# Redesigning a nanobody against TnpV

The target is the TnpV protein from Lachnospiraceae: MAIAISYHKGEYGMMYPNIEAEQEKLRLGKFGIMAMEYLEQNHRGRYQMLKMMGRLNEVLQPVEEEANQLLEATVKAYLKKHQPKQKDSTMEMWKIREQAQRTAEETVMAEVINKYH

The starting nanobody, numbered sequentially along its chain, is: QVKLEESGGGSVQTGGSLRLTCAASGRTDSIWIVGWFRQAPGKEREFVSGITVRGGIMGYADSVKGRFTISRDNAKNTVDLQMNSLKPEDTAIYYCAAITLEIERGVLTIKLYWGQGTQVTVSS

Co-folded model of the target and the binder:
């Protein structure tokens, strides 16, 4: 099935999709889901109104995108600074990548997810 | 910032009608969505209906569809909830709510404001 999506520019420079009479489905990764759960638990009124008005995607998709962009940048910076002493060590590279991921996720939580609200 | 004031609450018999009005004042140019929630004794506050300021897109909880109609008066800066075919289950405190899009120090912030609430009582 081919899906034709058009957009219009709304207030504050945001682009809003023109979607005909179909139910909106959220396509979020883990950061968007974390933001959604935070919103539901800590801002229940805002969450309910946005959900019932079909506006959750407009709020959560930018959070997901910002979080993933910061995650990628942080992992890249970490790996540039923390290279293995043994170039062919798969165990050492695995440990370095695991720490990069953990450090980046902490950064995303602090800078994106916790500031969302 | 934004102040919301409800009016129109009261008592009616089953099958009756009431019209609630929410008047917004303050930084009303920042309002994105205005709507109504209700809270019955011992229950959590629940969404009833909402309307977007731009475009007039309306949403309704399943429990009120076909009986309640939300509308906006741009000239008066008010949002009305027409409640028809009222049932005892509709008895609650009704709260106006507004979601704003505010720019603070260059950052877009989404906020929720509440009115003080107005009592609606539907008797058998």
């Amino acid at each position: 099935m081919a899906i034709a999506i058009s957009y219009h520019k709304g207030e504050y420079g945001m682009m809003y999709p023109n979607i005909e009479a179909e139910q909106e489905k959220l396509r979020l990764g883990k950061f968007g889901i974390m933001a959604m759960e935070y919103l539901e638990q800590n801002h229940r009124g805002r969450y309910q109104m946005l959900k019932m008005m079909g506006r959750l995607n407009e709020v959560l998709q930018p959070v997901e995108e910002e979080a993933n962009q910061l995650l990628e940048a942080t992992v890249k910076a970490y790996l540039k600074k923390h290279q293995p002493k043994q170039k062919d060590s798969t165990m050492e590279m695995w440990k370095i990548r695991e720490q990069a991921q953990r450090t980046a996720e902490e950064t995303v939580m602090a800078e994106v997810i916790n500031k969302y609200h | 910032q934004v102040k919301l004031e409800e009016s129109g609450g009261g008592s009616v018999q089953t099958g009756g009608s009431l019209r609630l009005t929410c008047a917004a004042s303050g930084r009303t140019d920042s309002i994105w969505i205005v709507g109504w929630f209700r809270q019955a004794p011992g229950k959590e506050r629940e969404f009833v209906s909402g309307i977007t300021v731009r475009g007039g897109i309306m949403g309704y909880a399943d429990s009120v569809k076909g009986r309640f109609t939300i509308s906006r008066d741009n000239a008066k800066n008010t949002v009305d909830l027409q409640m028809n075919s009222l049932k005892p289950e509709d008895t609650a405190i009704y709260y106006c709510a507004a979601i704003t899009l505010e720019i603070e120090r260059g950052v877009l912030t989404i906020k929720l404001y509440w009115g003080q609430g107005t009592q609606v009582t539907v008797s058998s």

All structures and effects described here come from computation, not from experiment.

## Trial 1

The first variant combines G35S in CDR1, G50L in CDR2 and L101V in CDR3, and predicted affinity falls steeply. In the starting design, the two glycines graze the target's Met49 and Met53 respectively, while binder Leu101 rests on target Tyr12. The variant has no reliable pose. Side chains in place of the glycines may crowd the methionines, but the effects cannot be separated. The starting design remains the parent, the best design so far.

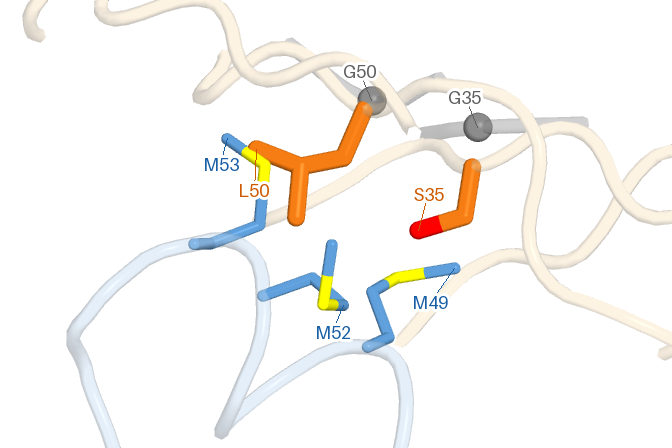
G50L and G35S near Met49, Met52 and Met53, overlaid on the parent's pose, with old side chains gray, new ones orange and target residues blue. These views use one predicted model apiece and draw its polar contacts as dashes; only those that persist from model to model count as bonds in the text.

## Trial 2

G50A and R54G, both in CDR2, give a far poorer predicted binder, and the parent stays. Alanine adds only a methyl group beside target Met53, while losing binder Arg54 removes the side chain that forms a salt bridge with target Glu11. Either change could explain why the model cannot place this variant with confidence.

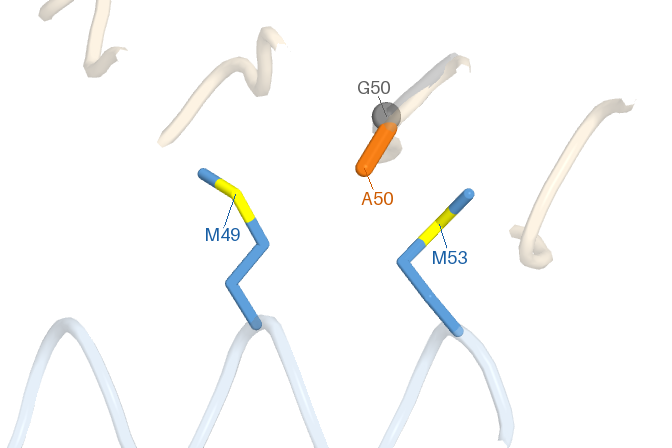
G50A overlaid on the parent's pose, beside target Met49 and Met53.

## Trial 3

With G50S in CDR2 and L101F and L112I in CDR3, computed binding goes down sharply. The parent, which is kept, sets Leu101 against target Tyr12 and Leu112 against target Gly45. No dependable pose shows what their replacements do. Leucine, alanine and serine at binder position 50 have now all accompanied large drops, suggesting little room there, although none was tested alone.

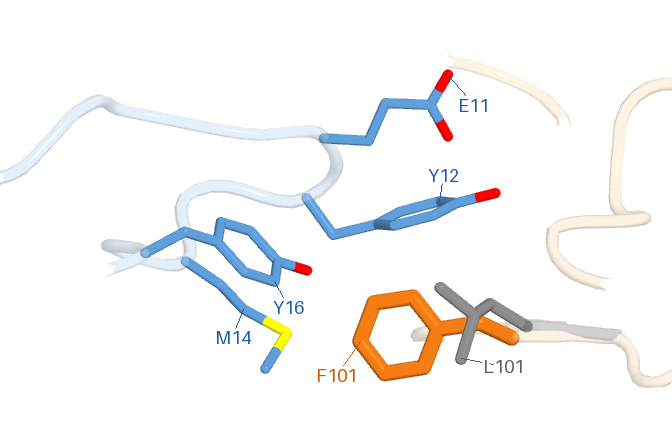
L101F overlaid on the parent's pose, with target Glu11, Tyr12, Met14 and Tyr16.

## Trial 4

This trial makes one substitution in each CDR, W32F, T52L and V107R, and predicted affinity rises. Binder Thr52 only brushed the target's Met53 and Arg55, whereas leucine packs against both, offering a nonpolar surface suited to methionine and to arginine's hydrocarbon stem. Binder Val107 had no steady contact, but the longer, positive arginine forms a salt bridge with target Glu66 and a hydrogen bond to the backbone of target Glu111.

The smaller Phe32 keeps target Leu50 and Arg55 but loses Val59, which binder Leu108 now touches. The new contacts plausibly outweigh that loss. All three substitutions are carried forward.

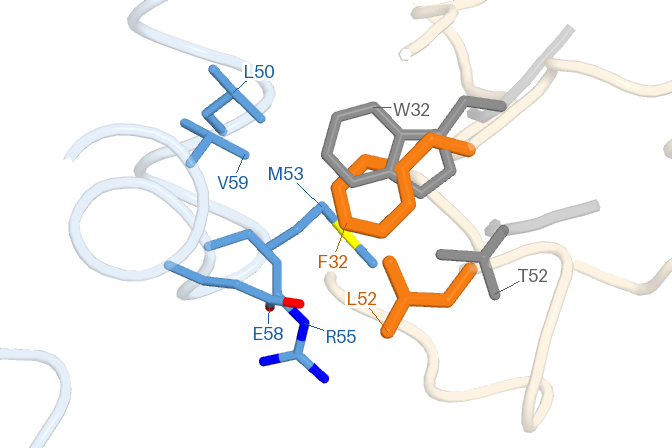
W32F and T52L with target Leu50, Met53, Arg55, Glu58 and Val59.

## Trial 5

A97P, T109A and I110L, all in CDR3, are strongly disfavored by the calculation. Binder Pro97 meets target Met49 more fully than alanine did, and position 109 still just skims target His117. Leu110 keeps isoleucine's packing against the target's Arg46, Val59 and His117, but its backbone no longer hydrogen-bonds to Arg46 or His117. The loop may have shifted, through either the rigid proline or leucine's different branching. The parent is unchanged.

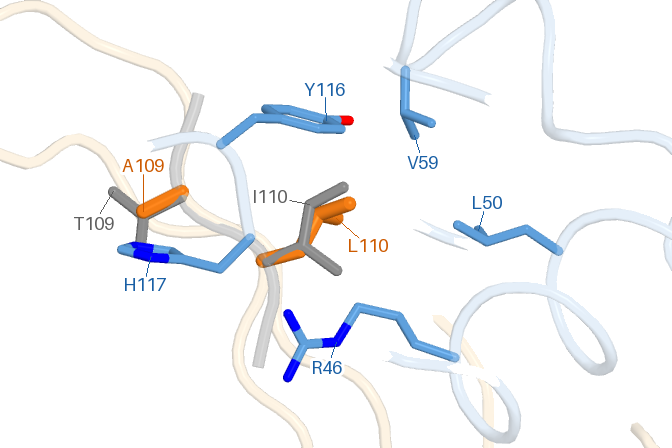
I110L and T109A with target Arg46, Leu50, Val59, Tyr116 and His117.

## Trial 6

Next come I51G in CDR2 and L108I and I110Y in CDR3. The variant ranks much lower and is dropped, with no trustworthy pose. In the parent, Ile51 hardly reaches target Met53, Leu108 lies on target Val59, and Ile110 sits against the target's Arg46, Val59 and His117. Tyrosine may be too bulky for that site, or glycine may loosen the base of CDR2.

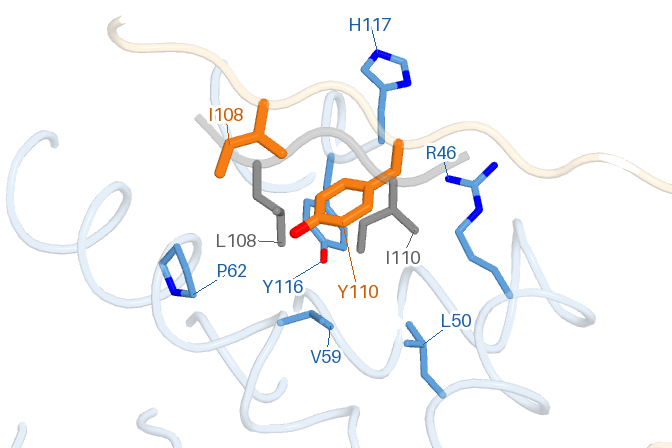
I110Y and L108I overlaid on the parent's pose, with target Arg46, Leu50, Val59, Pro62, Tyr116 and His117.

## Trial 7

Combining F32Y, G50L and R107F sends computed binding far down, so the parent stands. Tyrosine adds a hydroxyl to the ring that lay on target Leu50 and Arg55, and phenylalanine cannot reproduce binder Arg107's salt bridge with target Glu66. As with every other replacement of binder Gly50, no convincing complex emerges, so these aromatic substitutions cannot be judged on their own.

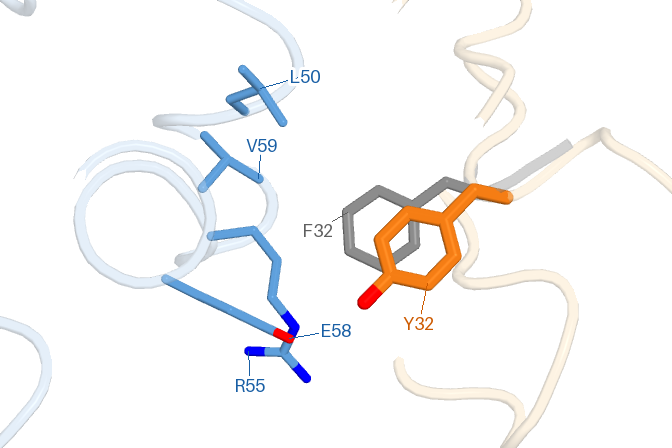
F32Y overlaid on the parent's pose, with target Leu50, Arg55, Glu58 and Val59.

## Trial 8

I33T in CDR1, G59A in CDR2 and L108P in CDR3 make a much poorer predicted binder, which is set aside. The parent's Ile33 covers target Met49 and Met53, a greasy patch that may suit the smaller, polar threonine less well. Alanine adds bulk where binder Gly59 skirts Met53, and proline constrains the loop where Leu108 met target Val59. The pose is too uncertain to distinguish these explanations.

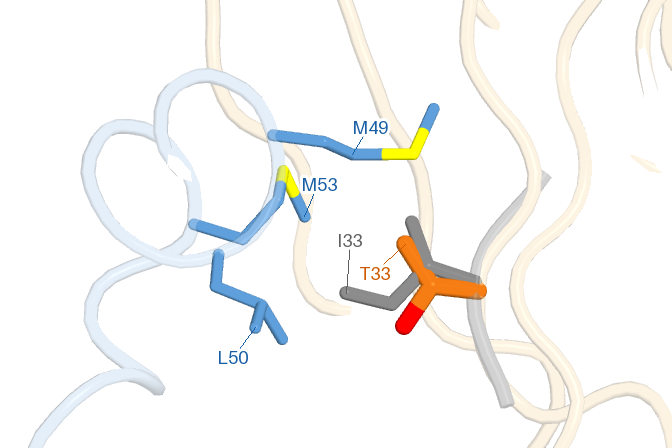
I33T overlaid on the parent's pose, beside target Met49, Leu50 and Met53.

## Trial 9

The calculation favors the set of V34M in CDR1, M58R in CDR2 and L101R in CDR3. Binder Met58 only grazed target Met53, while Arg58 makes a backbone-to-backbone hydrogen bond with Ala21 in a target loop. Met34, like valine, scarcely touches target Met49. Position 101, which lay on target Val59 in this parent, now brings a positive charge into light contact with target Glu58.

Binder Phe32 loses target Leu50, and Leu108 loses target Val59, so the contacts only partly explain the gain. This variant becomes the parent.

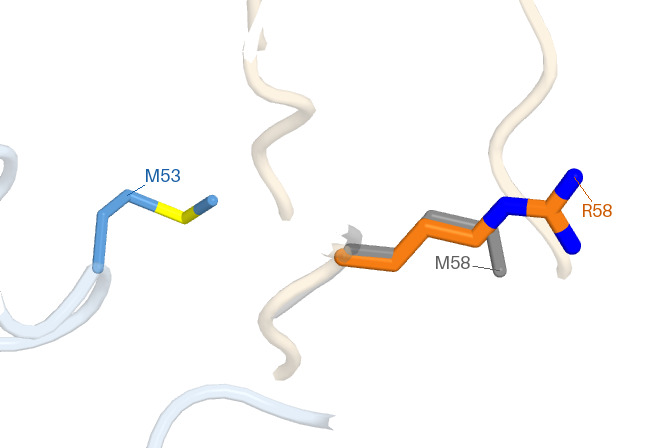
M58R near target Met53, with the previous binder overlaid on the new pose.

## Trial 10

F32W restores the original CDR1 tryptophan, and I110T changes CDR3. Predicted affinity rises. Binder Phe32 was touching the target's Arg55 and Glu58, and the broader tryptophan ring reaches Leu50 and Val59 as well. Thr110 gives up isoleucine's packing on target Arg46 and Val59, but keeps the backbone hydrogen bond to Arg46 and adds one through its hydroxyl.

The pair seems complementary, with the large ring covering the nonpolar patch and the small polar residue engaging the arginine. Framework Glu44 also gains contact with target Arg44. Both substitutions join the parent.

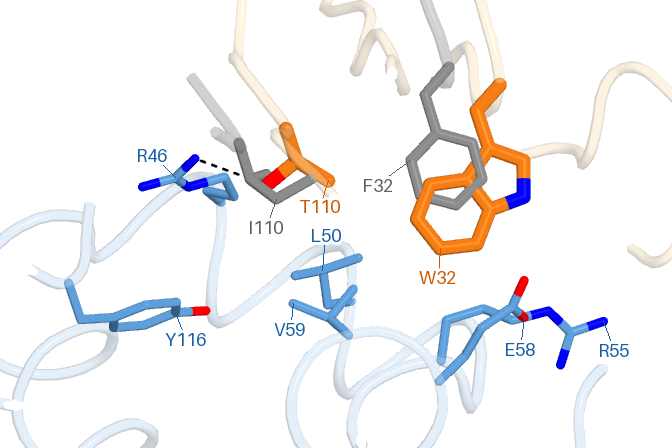
F32W and I110T with target Arg46, Leu50, Arg55, Glu58, Val59 and Tyr116.

## Trial 11

I33L in CDR1, with L52I and G55T in CDR2, leaves computed binding about level, and the parent is retained. Binder Leu33 covers target Met49 and Met53 as isoleucine did. Ile52 keeps target Arg55 but loses Met53, which framework Phe47 picks up, perhaps compensating. Thr55 lacks glycine's faint contacts with the target's His8, Tyr16 and Pro17.

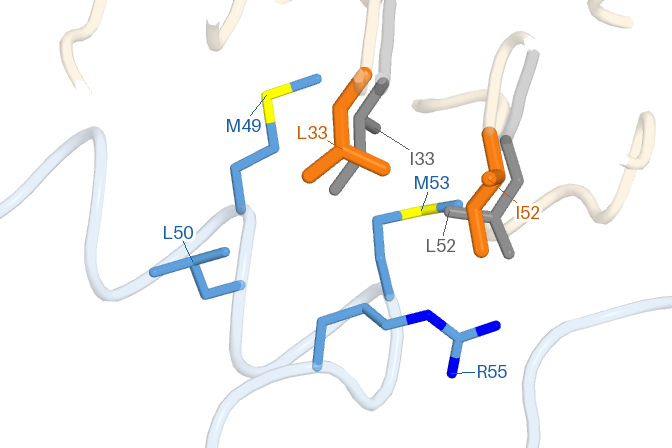
I33L and L52I with target Met49, Leu50, Met53 and Arg55.

## Trial 12

With I51V and G55V in CDR2, predicted affinity is essentially unchanged. Binder Val51 grazes target Met53 just as isoleucine did, and Val55 brushes target Tyr16 and Pro17 while losing His8. Both positions appear peripheral to the interface. Neither substitution is carried forward.

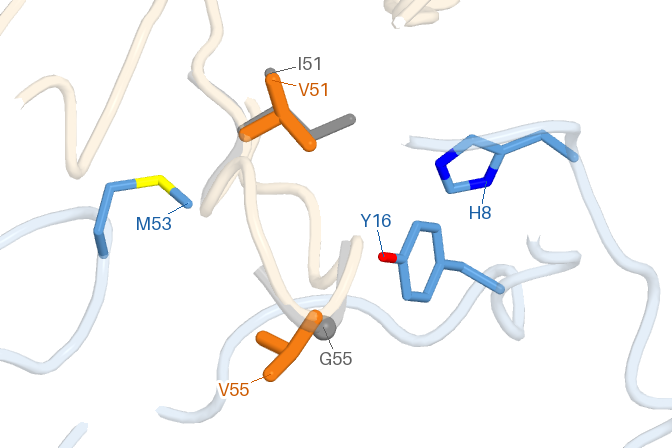
G55V and I51V with target His8, Tyr16 and Met53.

## Trial 13

The variant carrying I57K in CDR2 and I99L and T110I in CDR3 ranks lower. Binder Ile57 lay against target Ile19 and Ala21. Lysine keeps only Ala21 and puts its positive charge near target Arg55, a likely repulsion. Leu99 preserves contact with the target's Arg46, Met49 and Leu50, while Ile110 trades threonine's hydrogen bonds to Arg46 for packing on Arg46 and Val59.

Binder Lys65 gains a salt bridge with target Glu20, but Arg58, Tyr60 and Leu112 lose their packing on the target's Asn18, Glu20 and Arg46, respectively. The parent stays.

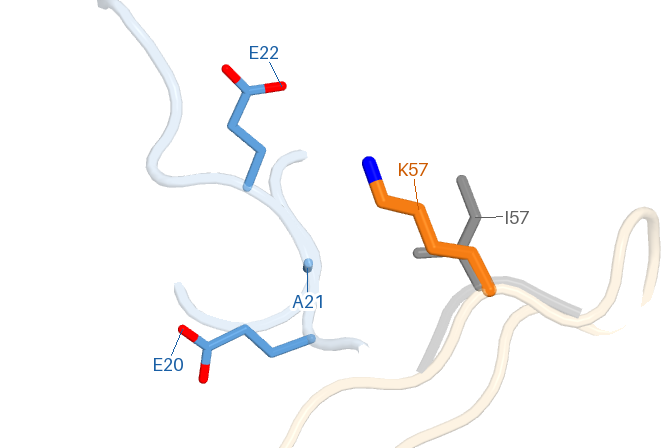
I57K near target Glu20, Ala21 and Glu22, with the previous binder overlaid on the new pose.

## Trial 14

R58K in CDR2 and L112Y in CDR3 are disfavored by the calculation and left behind. Binder Lys58 retains the backbone hydrogen bonds with target Ile19 and Ala21, but loses arginine's packing and hydrogen bond with target Asn18. Tyr112 touches target Gly45 and Arg46, as leucine did. The visible loss suggests that arginine's broad guanidinium group matters beyond its charge, though tyrosine may also contribute.

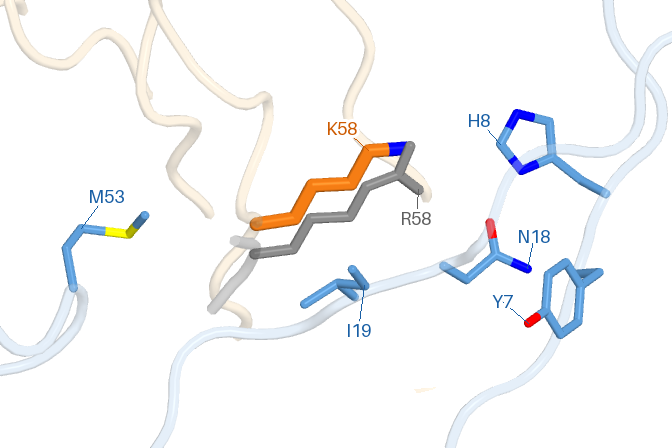
R58K with target Tyr7, His8, Asn18, Ile19 and Met53.

## Trial 15

When G59N in CDR2 is paired with I99F in CDR3, computed binding goes down. Binder Gly59 lightly touched the target's Ala21, Met52 and Met53, whereas asparagine packs against Met52 and hydrogen-bonds to its backbone. Phe99 meets the same target residues as isoleucine: Arg46, Met49 and Leu50. Binder Tyr60 loses target Glu20, so the added bulk may shift the fit, but the contacts give no clear explanation. The parent is kept.

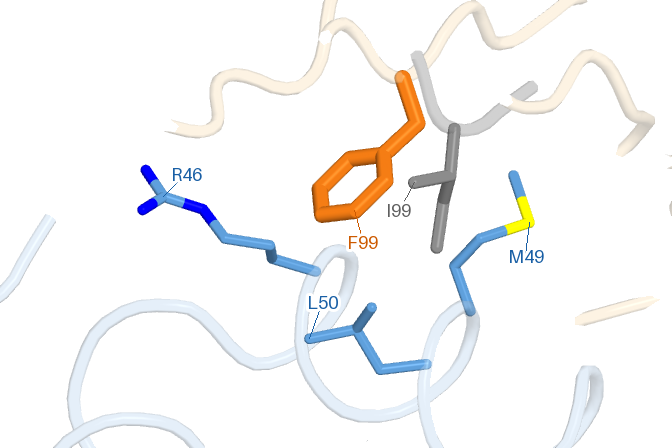
I99F with target Arg46, Met49 and Leu50.

## What the predictions favor against TnpV

The best design comes from trial 10. It carries V34M, T52L, M58R, L101R, V107R and I110T, has a confidently modelled interface, and is a far better predicted binder than the start.

Its sequence is: QVKLEESGGGSVQTGGSLRLTCAASGRTDSIWIMGWFRQAPGKEREFVSGILVRGGIRGYADSVKGRFTISRDNAKNTVDLQMNSLKPEDTAIYYCAAITREIERGRLTTKLYWGQGTQVTVSS

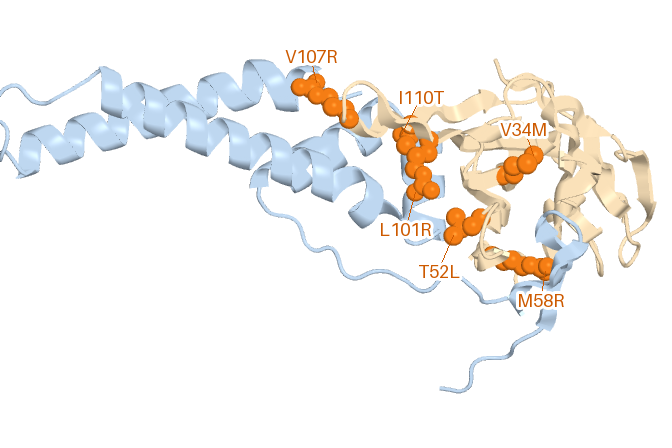
The final complex, with the target pale blue, the binder pale orange and side chains that differ from the start as orange spheres.

The predictions favor nonpolar coverage of the helical surface around the target's Met49, Leu50, Met52 and Met53. Binder Ile33, Leu52 and Ile99 provide it alongside framework Phe37 and Phe47, and the large Trp32 ring spans target Leu50, Arg55, Glu58 and Val59. Aliphatic swaps at binder positions 33 and 52 appear tolerated.

Around this core, the favored design matches charges. Binder Arg54, Arg101 and Arg107 pair with the target's Glu11, Glu58 and Glu66, respectively, and binder Glu44 pairs with target Arg44. A small hydroxyl-bearing residue at binder position 110 suits target Arg46. Nonpolar Ile57 and hydrogen-bonding Arg58 engage the target from Asn18 to Ala21.

The calculations argue for keeping binder Gly50 and Gly59, and for avoiding a polar residue at 33, lysine at 57 or 58, aromatic bulk at 99 or 110, and the CDR3 prolines tried. Because every trial combined substitutions, these preferences are inferences, with the most repeated support for Gly50.